Mutations in an antibody Fv designed against polyribonucleotide nucleotidyltransferase

The target is bacterial polyribonucleotide nucleotidyltransferase, represented by this sequence: MIEIQDDGSVTISCVSNEGAQAAKAKIEAITAEVEVGKVYDGTVVRLLDFGAIVNIMPGRDGLLHVSQIANERVNNVADYVKEGQAVRVKVLETDERGKIRLSMKALLEQQNAG

The starting Fv, numbered sequentially along each chain, is: VH: QVQLQESGPGLVKPSETLSLTCTVSGGSISSGSHWWGWIRQPPGKGLEWIGSILVGGSTDYNPSLKSRVTISVDTSKNQFSLKMNSMTAADTAVYYCARKASLEDLGGGGSTAGAFGYWGQGTLVTVSS VL: QSALTQPPSVSGAPGQRVAISCTGSSASISKYDPVHWYQQLPRTAPKLLIYGDSNRPSGVPDRFSGSQSGTSASLVITGLQPEDEADYFCQSVDLREAAKVFGTGTKVTVL

Here is the predicted structure of the unmutated complex.
Amino acid sequence: MIEIQDDGSVTISCVSNEGAQAAKAKIEAITAEVEVGKVYDGTVVRLLDFGAIVNIMPGRDGLLHVSQIANERVNNVADYVKEGQAVRVKVLETDERGKIRLSMKALLEQQNAG
Amino acid sequence: QVQLQESGPGLVKPSETLSLTCTVSGGSISSGSHWWGWIRQPPGKGLEWIGSILVGGSTDYNPSLKSRVTISVDTSKNQFSLKMNSMTAADTAVYYCARKASLEDLGGGGSTAGAFGYWGQGTLVTVSS
Amino acid sequence: QSALTQPPSVSGAPGQRVAISCTGSSASISKYDPVHWYQQLPRTAPKLLIYGDSNRPSGVPDRFSGSQSGTSASLVITGLQPEDEADYFCQSVDLREAAKVFGTGTKVTVL
């Protein structure tokens, strides 16, 4: 597809601009630190019986515990998320080795509040 | 009620591969979305989770054992199995199969995450030359 | 080995109260990661005794209770009975390993 940028580039600037934006985002993701309280667009990598592993940045996975998936009791993780699914998650905690605790539920509570 | 029974050899030589089977009765292993697991207990010691499997989905292993463990399902026989390579004397244990607890089984509120509600009787596996 | 720490043994007379501690870290015991308890009678499989920190499955007597605070959990048995003589294990999930972990186990002896 041909994307048009503010700089007036035709196919090349839209394609090259899209390529440049993808490269820029990849570099920023590699160098960025995970921030507690921030919301990320993630991908479910693996299901567990107590939650799911979600990738939120290149090389950065977090644990989405089953208690954090929905406002209701989640009996089975597979009924709510699937491997490869895009999810929005909030970072609740990190540890000193970069392990990350995630929540979908925190975003639902934000929506309900307002 | 779902019942689980382990079967397999009680004696394995060092460096050989352990193969155990868990036969499920009183319910279908493929009905519902249940996680099925293996846990072991060395004689006189504590419990160690080996791994779990969701039928038609993911398999999850204890990172300390992952390199030598495979869990699989045979839905036609209503069974799931454990294969563990490179057995040593340290692997001598009672091996249990189990199913993850569900709220339907327990009749209450609260999180069942990671808990096992149904257990087999266990089978002793001795690793000896 | 990355196990939750429990005392090796506790004892009490019939009718007494005993408590079993289960100590972890912020990666293994927290308000987000419930602790479960299992009773293992001699020569039997473990049985789920307490789930989700403090909930009893149907058929478990109310003399068994569980609680969680900080990075620790506790199982309390009141009105100790001879049949309570068993091994007790706590269990949780270690966030760092993404793995299920059990406690080191506590033998309860009824005097």
């Amino acid at each position: 597809m041909i994307e048009i940028q503010d700089d007036g580039s035709v196919t090349i600037s839209c394609v090259s601009n899209e390529g440049a934006q993808a490269a820029k985002a990849k570099i920023e993701a590699i160098t960025a630190e995970v921030e507690v309280g921030k919301v990320y667009d993630g991908t479910v990598v693996r299901l567990l019986d107590f939650g799911a592993i979600v990738n939120i940045m290149p090389g950065r996975d977090g644990l989405l515990h089953v208690s954090q998936i929905a406002n209701e009791r989640v009996n089975n993780v597979a009924d709510y998320v699937k491997e490869g699914q895009a999810v929005r998650v909030k970072v609740l905690e990190t540890d000193e080795r970069g392990k990350i605790r995630l929540s979908m539920k925190a975003l639902l509570e934000q929506q309900n509040a307002g | 009620q779902v019942q689980l029974q382990e079967s397999g050899p009680g004696l394995v030589k060092p460096s050989e591969t352990l193969s155990l089977t868990c036969t499920v009765s009183g319910g279908s292993i493929s009905s519902g979305s249940h996680w099925w697991g293996w846990i072991r207990q060395p004689p006189g010691k504590g419990l160690e989770w080996i791994g779990s499997i969701l039928v038609g989905g993911s398999t999850d292993y204890n990172p300390s054992l992952k390199s030598r463990v495979t869990i699989s399902v045979d839905t036609s026989k209503n069974q799931f199995s454990l294969k563990m390579n490179s057995m040593t004397a340290a692997d001598t244990a009672v091996y249990y199969c189990a199913r993850k607890a569900s709220l339907e089984d327990l009749g209450g509120g609260g999180s069942t995450a990671g808990a096992f509600g149904y257990w087999g009787q266990g089978t002793l596996v001795t690793v000896s030359s | 080995q990355s196990a939750l720490t429990q005392p090796p043994s506790v004892s009490g007379a019939p009718g007494q109260r005993v408590a079993i501690s289960c100590t972890g870290s912020s990666a293994s015991i927290s308000k987000y990661d419930p602790v479960h308890w299992y009773q293992q009678l001699p020569r039997t499989a473990p049985k789920l005794l307490i789930y989700g920190d403090s909930n009893r499955p149907s058929g478990v007597p109310d003399r068994f209770s569980g609680s969680q605070s900080g990075t620790s959990a506790s199982l309390v048995i009141t009105g100790l009975q001879p049949e309570d003589e068993a091994d007790y294990f706590c269990q949780s999930v270690d966030l760092r390993e993404a793995a299920k972990v059990f406690g080191t186990g506590t033998k309860v002896t009824v005097l």

All structures and binding effects described here are computed, and none has been measured.

Light-chain V93S is predicted to impair binding severely. In the starting design, this CDR-L3 valine rests against target Phe50, whereas the mutant yields no reliable model of the complex. A small polar serine is probably a poor partner for the aromatic ring.

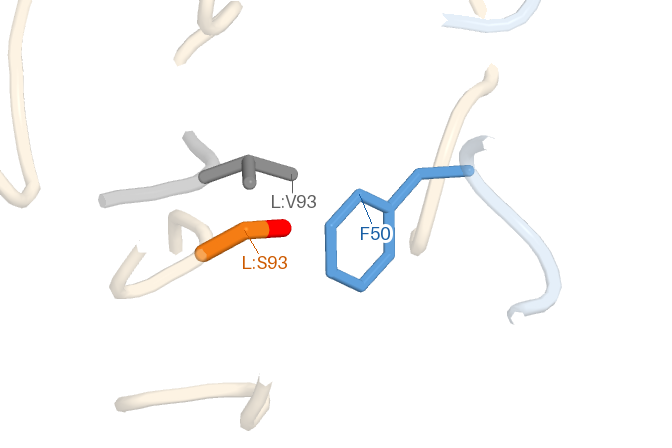
Light-chain V93S beside target Phe50, with the old side chain in gray, the new one in orange and target residues in blue. Here and below, any dashes link polar atoms that lie close in one sampled model; the description keeps to bonds found in a majority of the models.

Light-chain L95Q leaves predicted binding about the same. Leu95, also in CDR-L3, lies against target Leu63 and Arg101. Glutamine keeps both contacts, reaches target Lys99 and hydrogen-bonds to Arg101, while light-chain Arg96 loses its hold on Lys99. The gains and losses may cancel, and the starting design remains the incumbent.

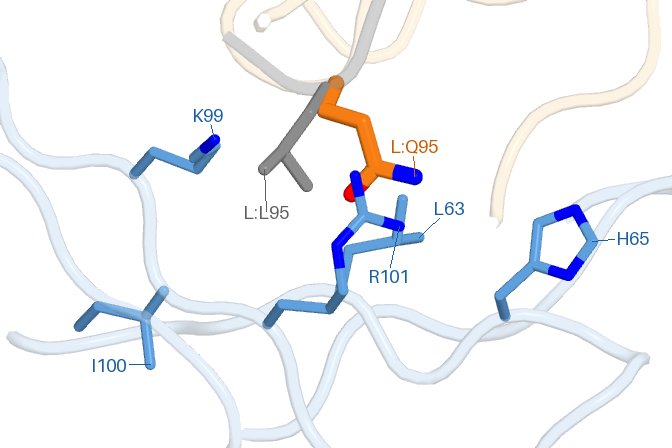
Light-chain L95Q with target Leu63, His65, Lys99 and Arg101.

Heavy-chain S58L and A113S together are predicted to impair binding greatly. Ser58 in CDR-H2 hydrogen-bonds to target Glu83 and the backbone of target Leu47, and Ala113 in CDR-H3 contacts target Phe50. The mutant cannot be placed on the target with confidence. Leucine lacks a hydroxyl for those bonds and serine adds polarity beside the ring, so either mutation could be responsible.

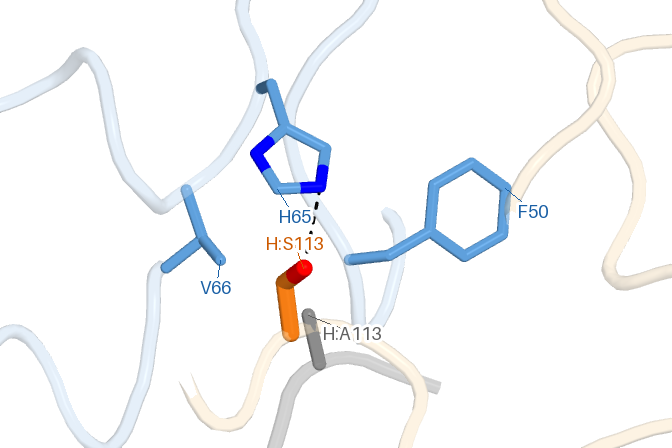
Heavy-chain A113S with target Phe50, His65 and Val66.

Heavy-chain T112R is predicted to impair binding sharply. Thr112 in CDR-H3 has no persistent contact with the target, and the mutant has no dependable bound structure, so contacts do not explain the loss. A long cationic side chain might disturb the loop or be repelled by target Arg73.

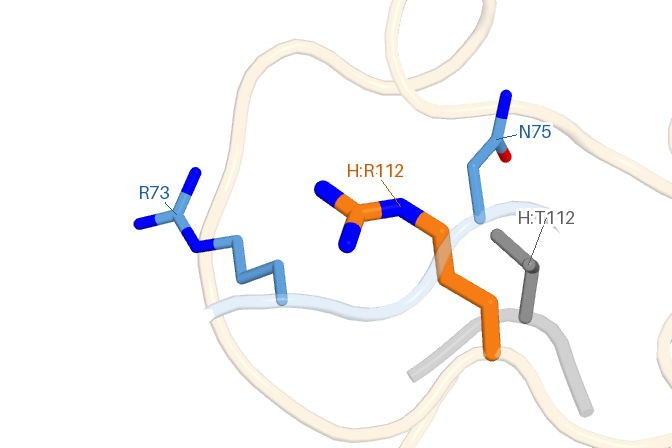
Heavy-chain T112R with target Arg73 and Asn75.

Light-chain V93Y is predicted to impair binding, though less than serine at this position. The valine contact with target Phe50 again gives way to an uncertain complex. With both a smaller and a larger residue faring poorly, the site appears to suit a compact hydrophobic side chain.

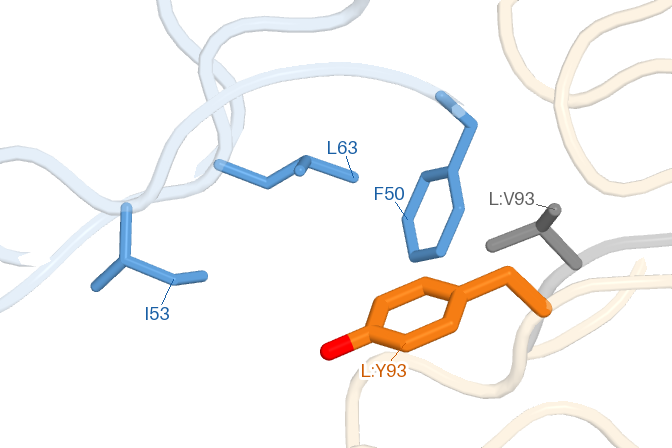
Light-chain V93Y with target Phe50, Ile53 and Leu63.

Light-chain A99E makes no appreciable difference to predicted binding and is not retained. Ala99 in CDR-L3 only grazes target Phe50, and glutamate finds no lasting partner. Light-chain Ser26 gains a backbone hydrogen bond to target Arg101, with no evident benefit.

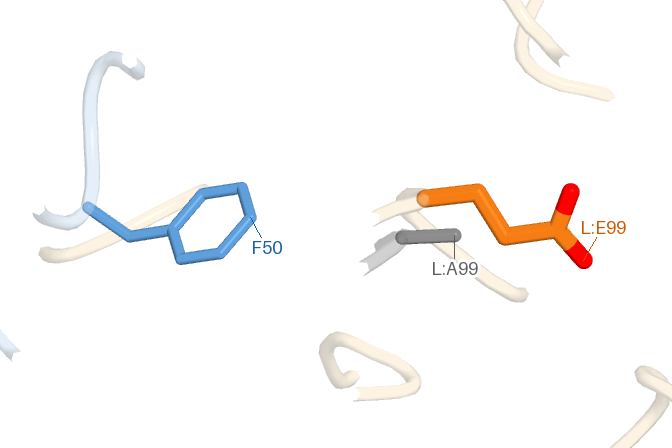
Light-chain A99E with target Phe50.

Light-chain Y32D is predicted to improve binding, and this mutant becomes the incumbent. Tyr32 in CDR-L1 lies against target Leu92, Glu93 and Arg101 and forms a backbone hydrogen bond with target His65. Aspartate instead contacts target Ser67. Elsewhere, heavy-chain Gly109 gains a backbone hydrogen bond to target Arg73, while light-chain Asp33 loses its salt bridge to Arg101, and backbone hydrogen bonds to target Asn75 and Lys99 disappear. The contacts alone do not account for the gain, although a short acidic residue may fit better beside Ser67.

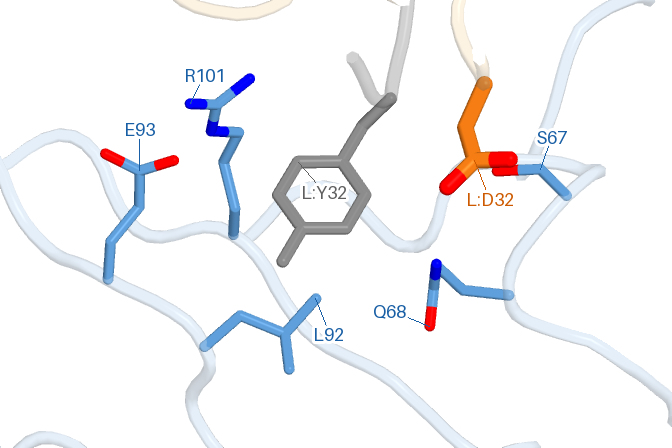
Light-chain Y32D with target Ser67, Leu92, Glu93 and Arg101.

Heavy-chain L54S leaves predicted binding essentially unchanged and is set aside. Leu54 in CDR-H2 brushes target Leu47 and Ala78, and serine maintains neither contact. Light-chain Ala98 gains contact with target Leu63, and the salt bridge from heavy-chain Asp60 to target Arg46 disappears at no apparent net cost.

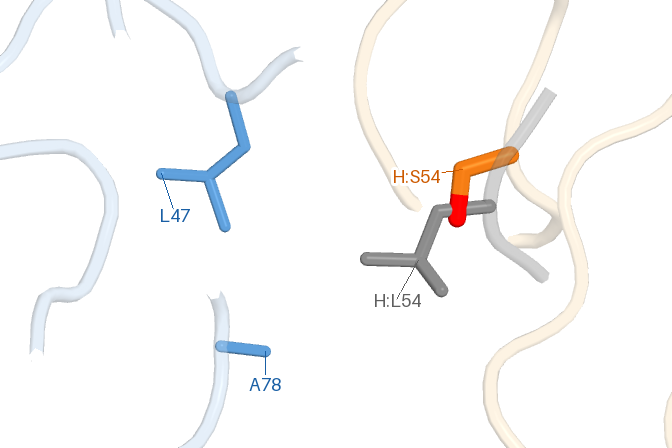
Heavy-chain L54S with target Leu47 and Ala78.

Heavy-chain W35F and light-chain R96F together are predicted to improve binding, and both are carried forward. In CDR-H1, Phe35 covers the same target residues as tryptophan: Leu47, Leu48 and Asp49. In CDR-L3, Arg96 forms a salt bridge with target Asp95 and lies against target Arg97. Phe96 gives up these interactions and spreads across target Glu93, Thr94, Asp95, Lys99 and Arg101.

The ring plausibly benefits from the aliphatic parts of these side chains while removing a positive charge from among basic neighbors. Heavy-chain Leu54 also settles against target Leu47, and light-chain Ala98 against target Leu63. Neither mutation is tested alone, so the gain belongs to the pair.

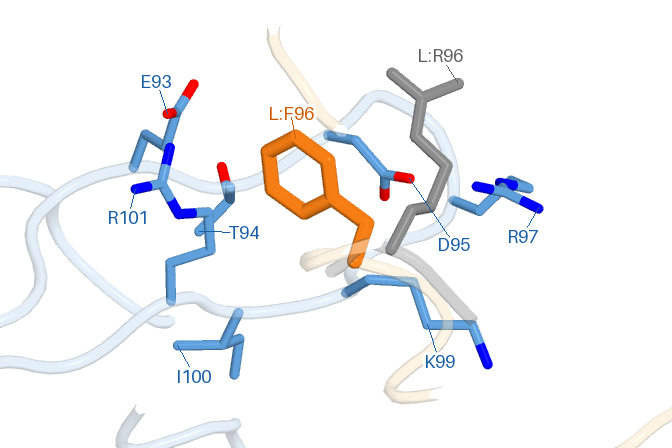
Light-chain R96F with target Glu93, Thr94, Asp95, Arg97, Lys99 and Arg101.

Heavy-chain D60S is predicted to improve binding further and joins the incumbent. Asp60 in CDR-H2 forms a salt bridge with target Arg46 and contacts target Leu48, whereas serine only skims both. The reduced contact does not explain the result. One possibility is that stripping water from a carboxylate beside leucine costs more than the salt bridge returns.

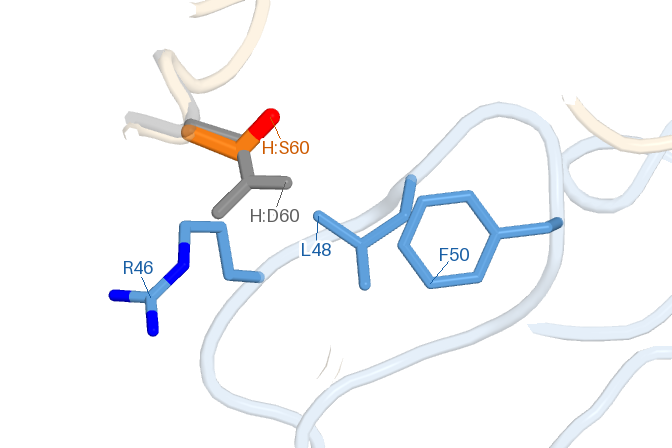
Heavy-chain D60S with target Arg46, Leu48 and Phe50.

Heavy-chain L103I has little effect on predicted binding, and the incumbent stands. Leucine and isoleucine at this CDR-H3 position both rest on target Asn75, which suggests that the contact is insensitive to where the side chain branches.

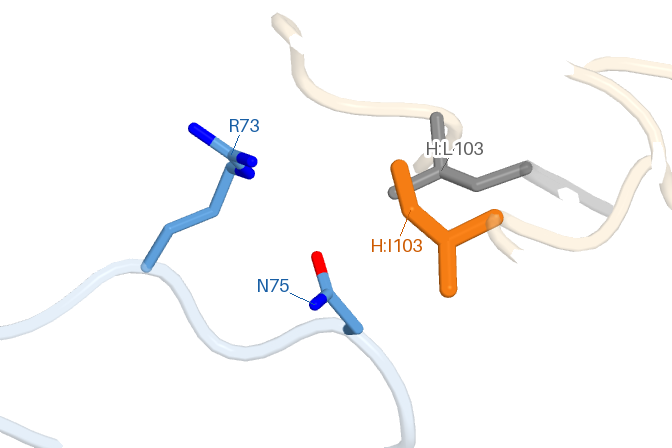
Heavy-chain L103I with target Arg73 and Asn75.

Light-chain D33Y is predicted to impair binding. In the incumbent, Asp33 in CDR-L1 makes only marginal contact with target His65. Tyrosine sits against His65 and hydrogen-bonds to target Arg101, but light-chain Asp32 loses contact with target Ser67. The bulkier residue may shift the loop, and the lost negative charge could also matter.

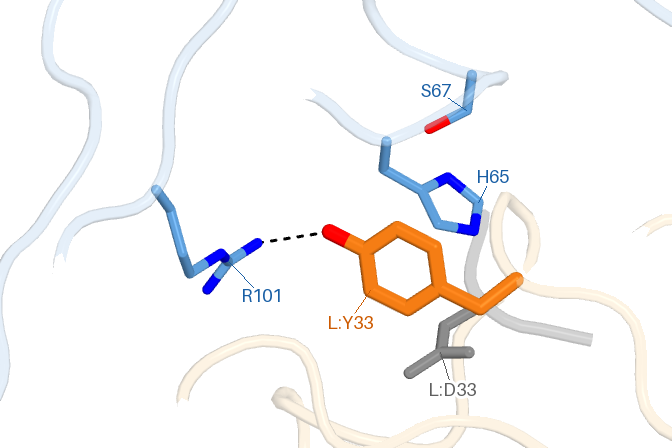
Light-chain D33Y with target His65, Ser67 and Arg101.

Light-chain D32N is predicted to impair binding. Aspartate rests against target Ser67, whereas asparagine only approaches the edges of Ser67 and target His65. Since the two side chains are similar in size, the preference for aspartate probably reflects its carboxylate as well as its compactness.

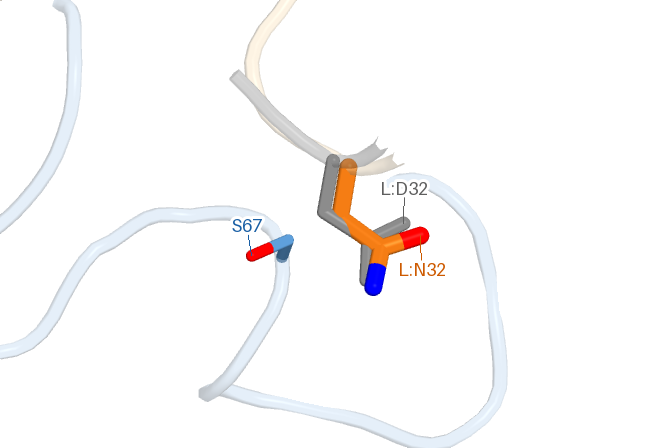
Light-chain D32N with target Ser67.

Heavy-chain L103I combined with light-chain L95A is predicted to impair binding. Ile103 preserves the contact with target Asn75, but Ala95 reaches only target Arg101, where leucine also covers target Leu63 and His65. Light-chain Asp32 leaves target Ser67, although light-chain Asp33 regains its salt bridge to Arg101. Because L103I alone is neutral, L95A is the likely cause. Position 95 seems to need reach, which leucine and glutamine both provide.

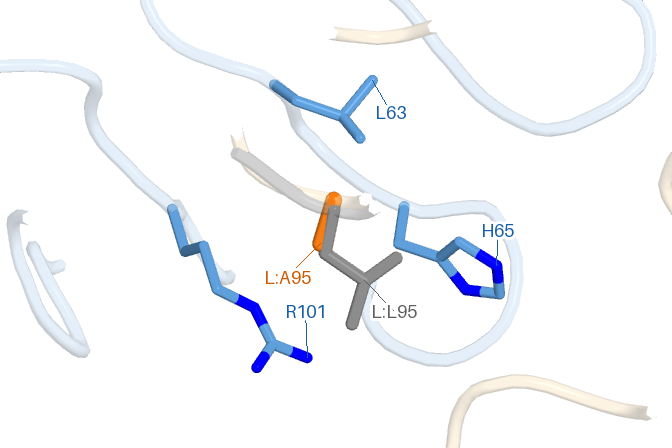
Light-chain L95A with target Leu63, His65 and Arg101.

Light-chain V93S, now made on the current incumbent, is again predicted to impair binding severely. Serine still contacts target Phe50, but other light-chain contacts are lost: Asp32 with target Ser67, Phe96 with target Arg101, and Ala98 with target Leu63. Valine may therefore help to seat the light-chain loops as well as to cover the ring.

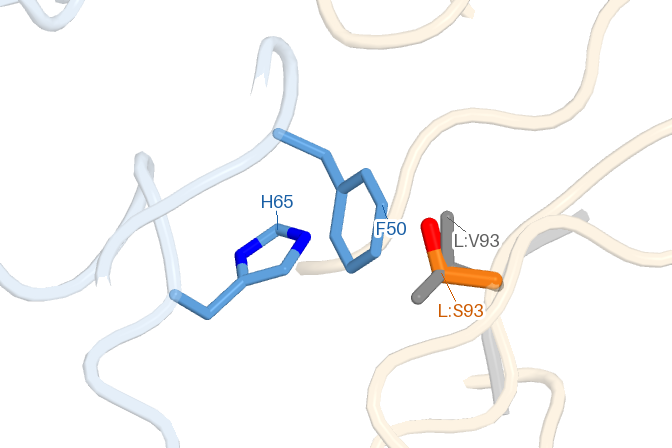
Light-chain V93S with target Phe50 and His65.

The best design carries heavy-chain W35F and D60S and light-chain Y32D and R96F. Its interface is modelled with confidence, and the mutations together are predicted to improve binding greatly over the start. Its sequence is: VH: QVQLQESGPGLVKPSETLSLTCTVSGGSISSGSHFWGWIRQPPGKGLEWIGSILVGGSTSYNPSLKSRVTISVDTSKNQFSLKMNSMTAADTAVYYCARKASLEDLGGGGSTAGAFGYWGQGTLVTVSS VL: QSALTQPPSVSGAPGQRVAISCTGSSASISKDDPVHWYQQLPRTAPKLLIYGDSNRPSGVPDRFSGSQSGTSASLVITGLQPEDEADYFCQSVDLFEAAKVFGTGTKVTVL

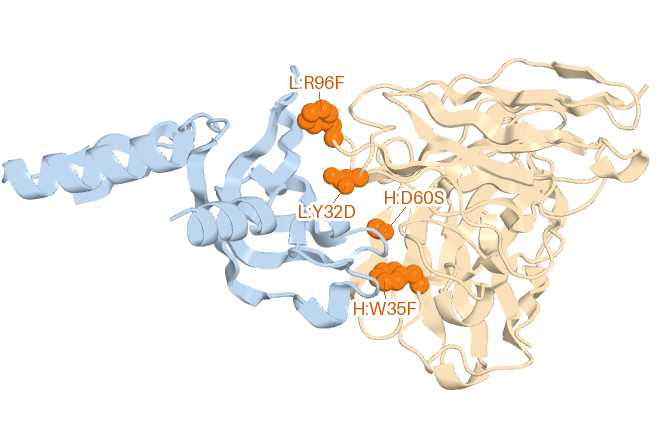
The final complex, with the target in pale blue, the binder in pale orange and side chains that differ from the start as orange spheres.

For this target, the predictions favor compact hydrophobic packing on Phe50, above all from light-chain Val93, and a side chain as long as leucine or glutamine at light-chain 95 to span target Leu63 and Arg101. They favor aspartate at light-chain 32 beside target Ser67 and a small neutral residue at heavy-chain 60 near target Arg46. Phenylalanines at heavy-chain 35, over target Leu47 to Asp49, and light-chain 96, over target Glu93 to Asp95, Lys99 and Arg101, are supported as a pair. The final model also has a hydrogen bond from heavy-chain Ser58 to target Glu83, and salt bridges from light-chain Lys100 and Glu97 to target Asp49 and Arg97 respectively, none of them tested in isolation.

The predictions disfavor serine or tyrosine at light-chain 93, asparagine at light-chain 32, tyrosine at light-chain 33, arginine at heavy-chain 112, the heavy-chain S58L and A113S pair, and probably alanine at light-chain 95. An added hydrogen bond or salt bridge does not by itself signal better predicted binding at this surface.